Biochemist: The target is a phage head-tail connector protein from Bacillota, and the binder is an antibody Fv.

Target sequence: MLSLDTVKEFLRIDHNEEDGYLSVLLLLAKELCENYLRISPLDDEKECIRQAQLLVISHFYERRDGTPVPSAVYRLLDAYRNEVF

Starting design: VH: QVQLVQSGAEVKKPGSSVKVSCKASGGHARYYAIGWVRQAPGQGLEWVGSVDPDNGETNYARKFQGRVTITADKSSNIAYMELTSLRFEDTAVYYCARHPGTVKTPFRSYFGFQMEVWGQGTTVTVSS VL: QSALTQPPSASGSPGQSVTISCTGTYNDVRLRYGVSWYQQHAGKVPKLMIFETSLRNSGVPDRFSGSKSGNTASLTVSGLQAEDEADYYCSSKLSDSYSPVFGGGTKLTVL

This is the structural model for those sequences.
């Protein structure tokens, strides 16, 4: 559901040369969110889920140093969990 | 937009060495690795190894350990594969290709091995 | 022998669907990692079609799809066209080592 084009727009990338790298980041972001919520597949139509994934991707795209994802990711995922519950 | 251009065909004798170059031109990618795949006449594809130009880390197929050296010069955007102690069965087309290489997150390392952009191939013929 | 087994050939008529399999050759060889699929026309360089089991590379038509079930990955070509006639190779990482391997290849003939 979250498209590579959406990711590239979010990151302001206007070329195709990192499509493989970004696709791997998308898979990892999806895995992180699914594991945290204990849901598979994700409800990718929910904006908080989409934004959480985009924040994870943006974070790892800018940092290769192992820095943890921003706490805002988990606040978005918690908002989804509370809404569904 | 990125193009990989390889050095020309080589004819070598058994026991000698060959060094094939692969120059990347164009492009904006920040992270990638250069891999090498060979194809003997009428045969399938076979992984040889790869190098990450940023840190020099290499990955060699076990079959080639001890005979292959893969290097990269980030400043010139050229990668090299050198194969020593050549045998008749090393006769093949050698391709370079760009793949994602290692992607690191706090949770795990992931090796992206899909070969996304390929060079034109370099024919290496081993004959006496 | 490759650790990944593909049928040596496959065929179909224009407009039909064809599925090419890629299976761990030995009992303890498992497809735990993503699978890539490459197309190679005679005399041409290989082209990446599918990566991570099911993701299409940029510019690859929708009629190419990939899947995995158990220890077998599959490439499905629907709406078969004459231009699909080529050799197809699967590739995957089979252990904690970083070296991928290729399957032996499948020659797809369009009848």
């Amino acid at each position: 559901m979250l498209s590579l084009d959406t990711v590239k727009e979010f990151l302001r990338i206007d070329h195709n040369e990192e499509d493989g790298y970004l696709s791997v980041l998308l898979l990892l972001a999806k895995e992180l969110c699914e594991n945290y919520l204990r849901i598979s597949p994700l409800d990718d139509e929910k904006e908080c889920i989409r934004q959480a994934q985009l924040l994870v991707i943006s974070h790892f795209y800018e940092r290769r140093d192992g820095t943890p994802v921003p706490s805002a990711v988990y606040r978005l995922l918690d908002a989804y969990r509370n809404e569904v519950f | 937009q990125v193009q990989l251009v390889q050095s020309g065909a080589e004819v070598k004798k058994p026991g000698s060495s060959v060094k094939v170059s692969c120059k990347a031109s164009g492009g904006h990618a920040r992270y990638y690795a250069i891999g090498w795949v060979r194809q003997a006449p009428g045969q399938g594809l076979e992984w040889v190894g790869s190098v990450d130009p940023d840190n020099g880390e290499t990955n060699y197929a076990r079959k080639f350990q001890g005979r292959v050296t893969i290097t990269a010069d980030k400043s010139s955007n050229i990668a090299y594969m050198e194969l020593t102690s050549l045998r008749f069965e090393d006769t093949a087309v050698y391709y370079c290709a760009r793949h994602p290489g290692t992607v690191k997150t706090p949770f795990r390392s992931y090796f992206g091995f899909q070969m996304e952009v390929w060079g034109q191939g370099t024919t290496v013929t081993v004959s006496s | 022998q490759s650790a990944l087994t593909q049928p040596p050939s496959a065929s179909g008529s224009p407009g039909q669907s064809v599925t090419i399999s890629c299976t761990g050759t030995y009992n303890d060889v498992r497809l735990r990692y993503g699978v890539s699929w490459y197309q190679q026309h005679a005399g041409k360089v290989p082209k990446l079609m599918i990566f991570e089991t099911s993701l299409r590379n940029s510019g690859v038509p929708d009629r190419f799809s990939g899947s995995k079930s158990g220890n077998t990955a599959s490439l499905t070509v629907s709406g078969l066209q004459a231009e699909d006639e080529a050799d197809y190779y699967c590739s995957s990482k089979l252990s904690d080592s970083y070296s991928p391997v290729f399957g032996g290849g499948t020659k797809l003939t369009v009848l």

How does the antibody sit?

Structural biologist: Heavy-chain CDR-H3 lies across the target's helices, with Val103 against target Tyr21, Val24 and Leu28. CDR-H1 makes backbone hydrogen bonds to target loop residues Glu17 and Glu18. Heavy-chain Asp54 and Arg108 form salt bridges with target Arg64 and Glu31, respectively. Numbering is sequential along each chain. All structures and outcomes here are model predictions, so experiments might disagree.

Biochemist: Does light-chain Phe51Gly/Leu55Glu make it less sticky?

Structural biologist: Yes, it is predicted to be less sticky. Light-chain framework residue Phe51 rests on target Ser23, while light-chain Leu55 grazes target Ser23 and Leu27. The mutant has no reliable pose. Removing a ring and adding charge probably spoils this packing.

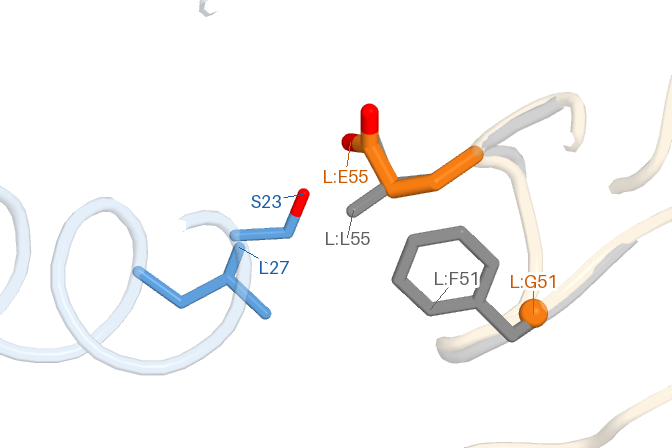
Light-chain Phe51Gly/Leu55Glu is overlaid near target Ser23 and Leu27, with old side chains gray, new ones orange and target residues blue. Here and below, any dashes link polar atoms that lie close in one sampled model; only those that persist from model to model count as bonds in the text.

Biochemist: What happens with heavy-chain Pro100Ser plus light-chain Phe51Tyr?

Structural biologist: Predicted binding gets weaker. Heavy-chain Pro100 only brushes target Gly20, but may stiffen CDR-H3, and the tyrosine's hydroxyl may fit poorly beside target Ser23. The mutant's placement is uncertain, so both explanations are tentative.

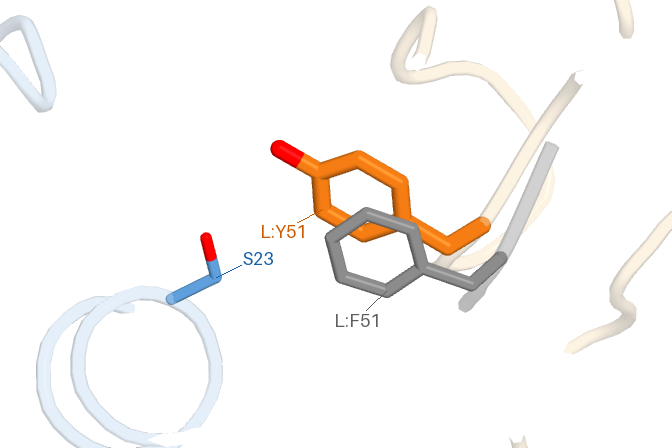
Light-chain Phe51Tyr is overlaid beside target Ser23.

Biochemist: Is heavy-chain Gly26Ile/Gly27Leu/Asp54Ile better, worse or a tie?

Structural biologist: A predicted tie. The enlarged CDR-H1 side chains find little to touch, and heavy-chain Ile54 gives up the salt bridge to target Arg64. New packing by heavy-chain Val103 against target Phe60 and Arg64 may compensate.

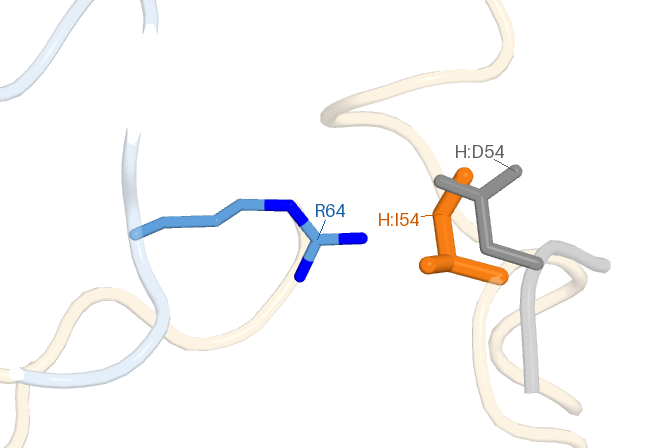
Heavy-chain Asp54Ile is shown with target Arg64.

Biochemist: Does heavy-chain Asp52Glu/Pro106Ala weaken or strengthen the grip?

Structural biologist: Neither, the modelled grip is essentially unchanged. In CDR-H2, the longer Glu52 reaches target Arg64 for a salt bridge, while CDR-H3 Ala106 loses the proline's contacts with target Phe60 and Gly66. Gain and loss plausibly cancel.

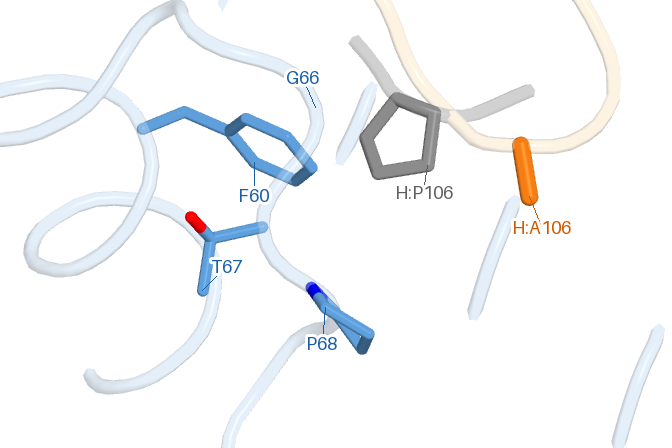
Heavy-chain Pro106Ala is shown with target Phe60 and Gly66.

Biochemist: Is heavy-chain Tyr31Ile/Tyr110Phe stronger or weaker than the incumbent?

Structural biologist: About on par in the prediction, so the starting design remains the incumbent. Heavy-chain Ile31 keeps contact with target Arg64 but loses target Tyr21. The ring at heavy-chain 110 shifts from target Val24 to Leu28, trading one nonpolar partner for another.

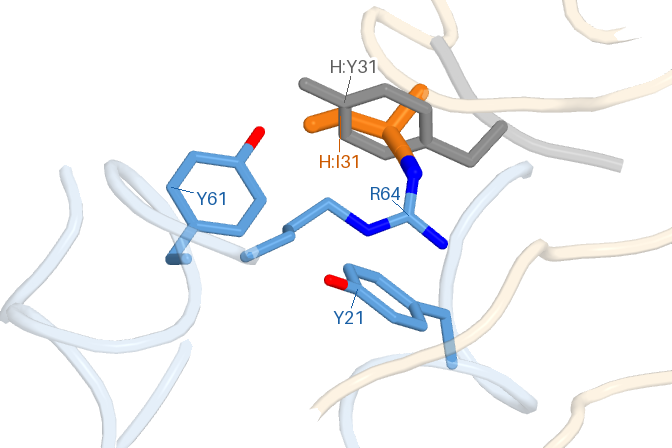
Heavy-chain Tyr31Ile is shown with target Tyr21, Tyr61 and Arg64.

Biochemist: Does heavy-chain Ala29Phe/Arg108Ser make the binder less sticky?

Structural biologist: Yes, predicted stickiness falls sharply. Heavy-chain Ala29 sits against target Glu17 and Glu18, where phenylalanine may be too bulky. Serine is too short to copy the arginine's packing on target Leu28 and cannot form its salt bridge with target Glu31. No dependable pose emerges to distinguish these causes.

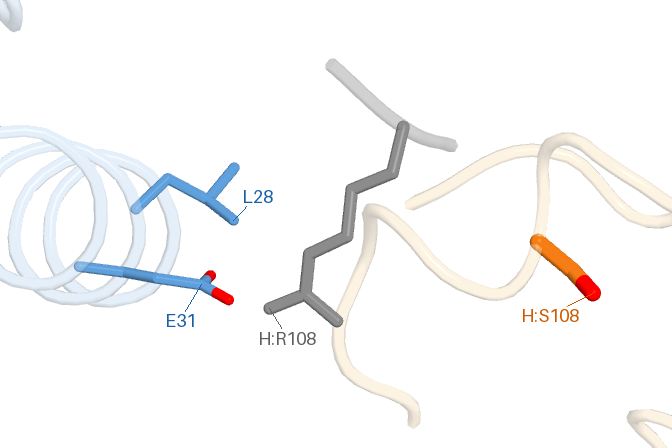
Heavy-chain Arg108Ser is overlaid near target Leu28 and Glu31.

Biochemist: What happens to binding with heavy-chain Tyr31Gly/Val103Tyr?

Structural biologist: It is predicted to get much weaker. Glycine removes a ring that lies against target Tyr21 and Arg64. Tyrosine may overcrowd the valine's place among target Tyr21, Val24 and Leu28, although the mutant cannot be placed with confidence.

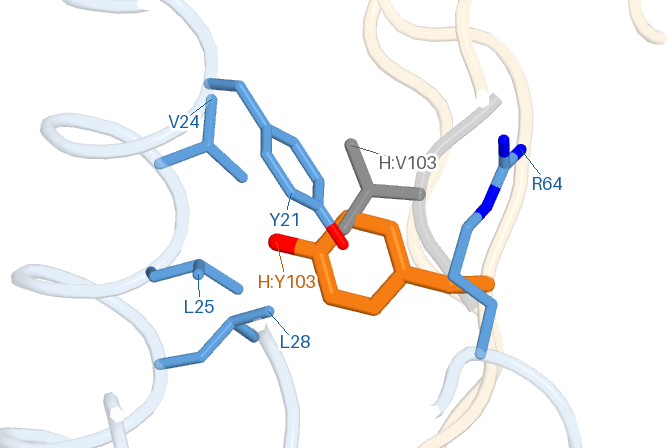
Heavy-chain Val103Tyr is shown with target Tyr21, Val24, Leu25 and Leu28.

Biochemist: Better, worse or tie for heavy-chain Arg98His/Thr102Trp plus light-chain Leu55Phe?

Structural biologist: Better by prediction, and it becomes the incumbent. Heavy-chain Trp102 gains a backbone hydrogen bond to target Arg64, while heavy-chain His98 loses the arginine's bond to target Glu17. Light-chain Phe55 merely skims target Ser23, and heavy-chain Tyr110 takes over from light-chain Glu52 against target Leu27. These exchanges single out no one replacement.

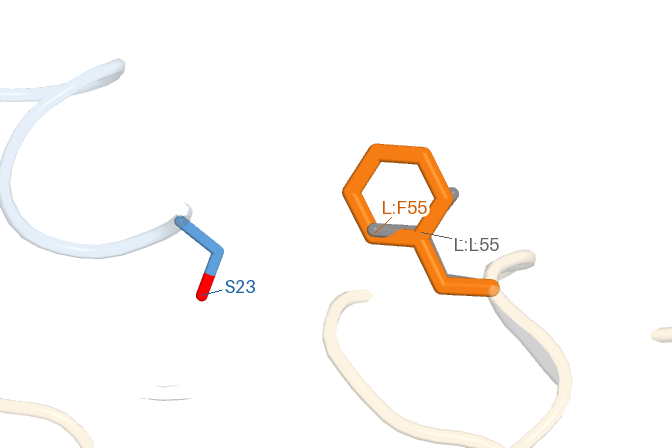
Light-chain Leu55Phe is shown with target Ser23.

Biochemist: Does heavy-chain Ala29Phe/Tyr110Met/Phe111Leu strengthen or weaken the grip?

Structural biologist: It greatly weakens the predicted grip. Heavy-chain Tyr110 lies across target Leu27, Leu28 and Glu31 and hydrogen bonds to that glutamate, a role methionine may fill poorly. Heavy-chain Phe111 only grazes target Val24. The mutant's pose is unresolved, but heavy-chain Ala29Phe again accompanies a large loss, suggesting crowding.

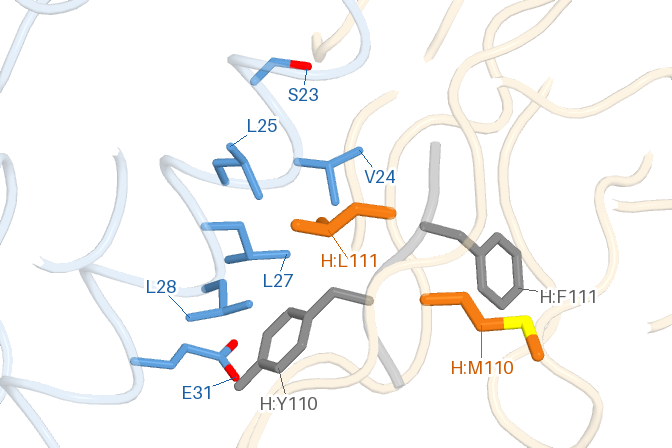
Heavy-chain Tyr110Met/Phe111Leu is overlaid near target Val24, Leu27, Leu28 and Glu31.

Biochemist: Is heavy-chain Gly112Asn plus light-chain Phe51Glu/Phe55Tyr stronger or weaker than the incumbent?

Structural biologist: Much weaker, as modelled. Light-chain Phe51 now rests against target Asp19, so glutamate there could bring like charges together. The other replaced residues make only glancing contacts. Without a trustworthy pose, repulsion remains an inference.

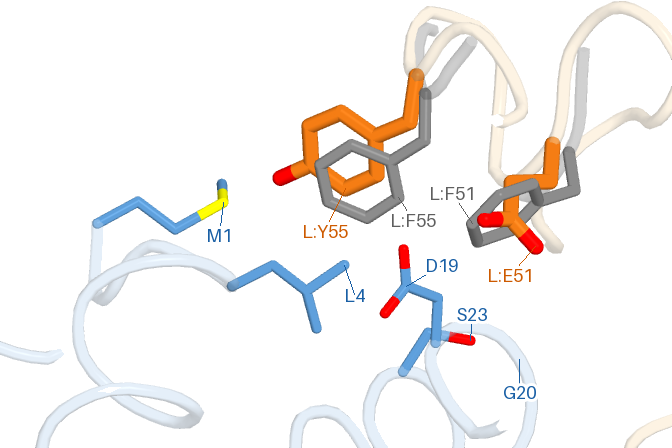
Light-chain Phe51Glu/Phe55Tyr is overlaid near target Leu4, Asp19 and Ser23.

Biochemist: Is the binder less sticky with heavy-chain Asp54Tyr/Thr105Gly?

Structural biologist: Yes, according to the prediction. Tyrosine forfeits the salt bridge to target Arg64, and glycine drops a slight contact with target Phe60 and may loosen CDR-H3. Heavy-chain Tyr32 gains contacts with target Glu17, Glu18 and Tyr21, apparently without making up the difference.

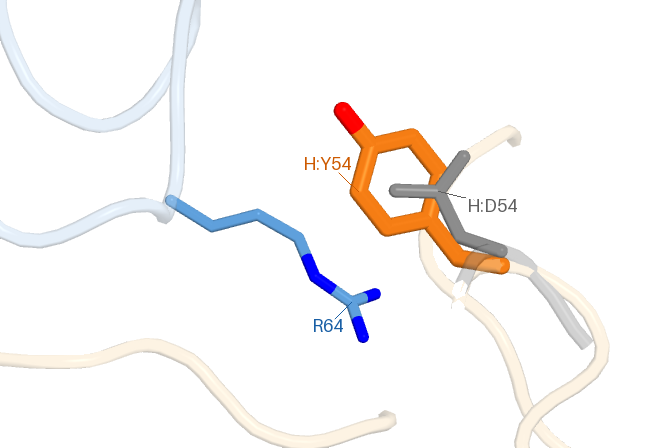
Heavy-chain Asp54Tyr is shown with target Arg64.

Biochemist: What happens with heavy-chain Tyr110Phe/Glu116Met?

Structural biologist: Predicted binding improves, and both replacements carry forward. Heavy-chain Phe110 loses the hydrogen bond but still covers target Leu27, Leu28 and Glu31, so the hydroxyl seems dispensable. Heavy-chain Met116 settles against target Gly20, whose exposed helix surface may prefer a nonpolar neighbor. Heavy-chain Pro100 also gains packing on target Val24, and heavy-chain Gln114 a hydrogen bond to target Ser23.

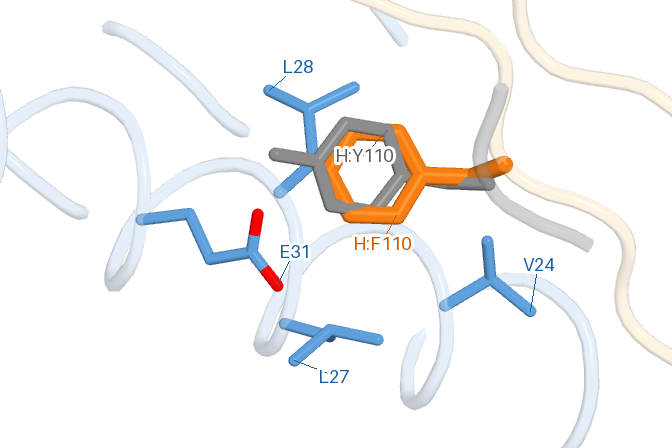
Heavy-chain Tyr110Phe is shown with target Leu27, Leu28 and Glu31.

Biochemist: Is heavy-chain Tyr32Arg/Lys104Ser plus light-chain Phe55Val better, worse or a tie?

Structural biologist: Worse, as predicted binding goes. In this incumbent, light-chain Phe55 spans target Leu4, Ser23 and Leu26, whereas the smaller valine scarcely reaches target Leu4. That loss probably outweighs the new packing of heavy-chain Arg32 on target Tyr21. Heavy-chain 104 stays marginal either way.

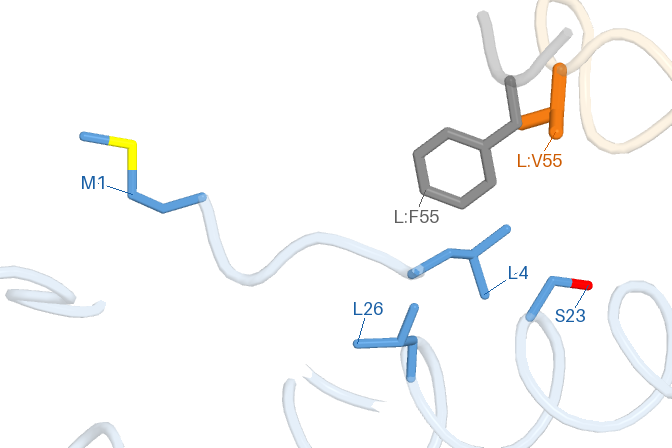
Light-chain Phe55Val is shown with target Leu4, Ser23 and Leu26.

Biochemist: Does heavy-chain Arg30Pro/Lys104Phe weaken or strengthen the grip?

Structural biologist: It weakens the computed grip severely. Heavy-chain Arg30 only brushes target Glu18 and Glu62 here, as heavy-chain Lys104 does target Phe60, and the mutant has no reliable pose, so contacts explain little. Proline might distort the CDR-H1 backbone.

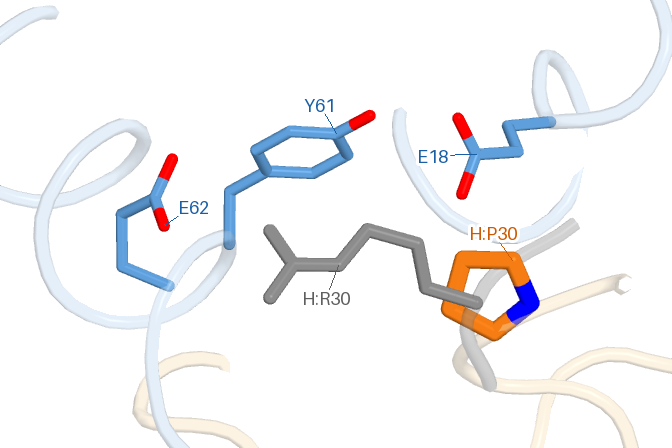
Heavy-chain Arg30Pro is overlaid near target Glu18, Tyr61 and Glu62.

Biochemist: Is heavy-chain Gly101Ile/Trp102Thr a stronger or weaker binder than the incumbent?

Structural biologist: Stronger in the prediction, so it takes over. Heavy-chain Ile101 packs against target Tyr21 and Arg64, where glycine offers no side chain. Restoring heavy-chain Thr102 loses the backbone bond to target Arg64, while heavy-chain Ala29 regains its hold on target Glu17 and Glu18. The isoleucine plausibly fills unused space, though its effect is not isolated.

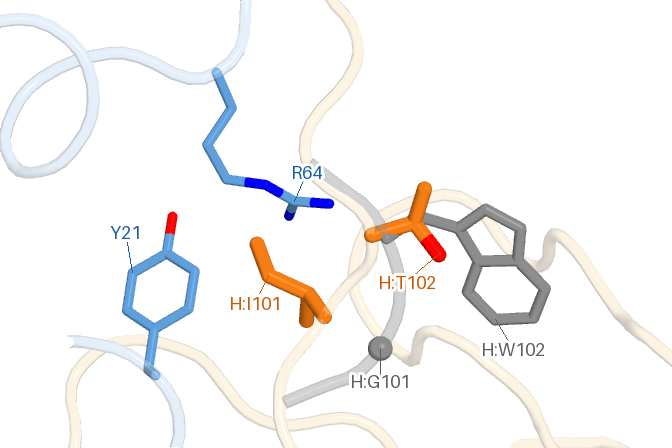
Heavy-chain Gly101Ile/Trp102Thr is shown with target Tyr21 and Arg64.

Biochemist: Which design is best overall?

Structural biologist: This one, predicted to bind far better than the start. It carries heavy-chain Arg98His/Gly101Ile/Tyr110Phe/Glu116Met and light-chain Leu55Phe.

Final design: VH: QVQLVQSGAEVKKPGSSVKVSCKASGGHARYYAIGWVRQAPGQGLEWVGSVDPDNGETNYARKFQGRVTITADKSSNIAYMELTSLRFEDTAVYYCAHHPITVKTPFRSFFGFQMMVWGQGTTVTVSS VL: QSALTQPPSASGSPGQSVTISCTGTYNDVRLRYGVSWYQQHAGKVPKLMIFETSFRNSGVPDRFSGSKSGNTASLTVSGLQAEDEADYYCSSKLSDSYSPVFGGGTKLTVL

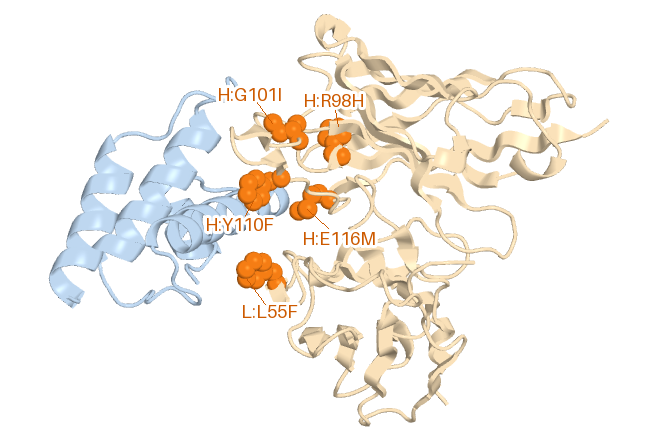
The final complex shows the target in pale blue and the binder in pale orange, with side chains that differ from the start as orange spheres.

Biochemist: What does this target want from a binder?

Structural biologist: The predictions favor nonpolar coverage of its helices. That means heavy-chain Ile101 and Val103 around target Tyr21, a ring at heavy-chain 110 over target Leu27 and Leu28, and heavy-chain Met116 against target Gly20. Phenylalanines at light-chain 51 and 55 cover target Leu4 and Ser23. Around that patch, complementary charges are favored: heavy-chain Asp52 and Asp54 for target Arg64, and heavy-chain Arg30 and Arg108 for target Glu62 and Glu31, respectively.

They argue against bulky rings at heavy-chain 29 or 103, proline at heavy-chain 30, losing heavy-chain Arg108, replacing light-chain Phe51 and shrinking light-chain Phe55. Every mutant combines replacements, so each of these preferences is an inference.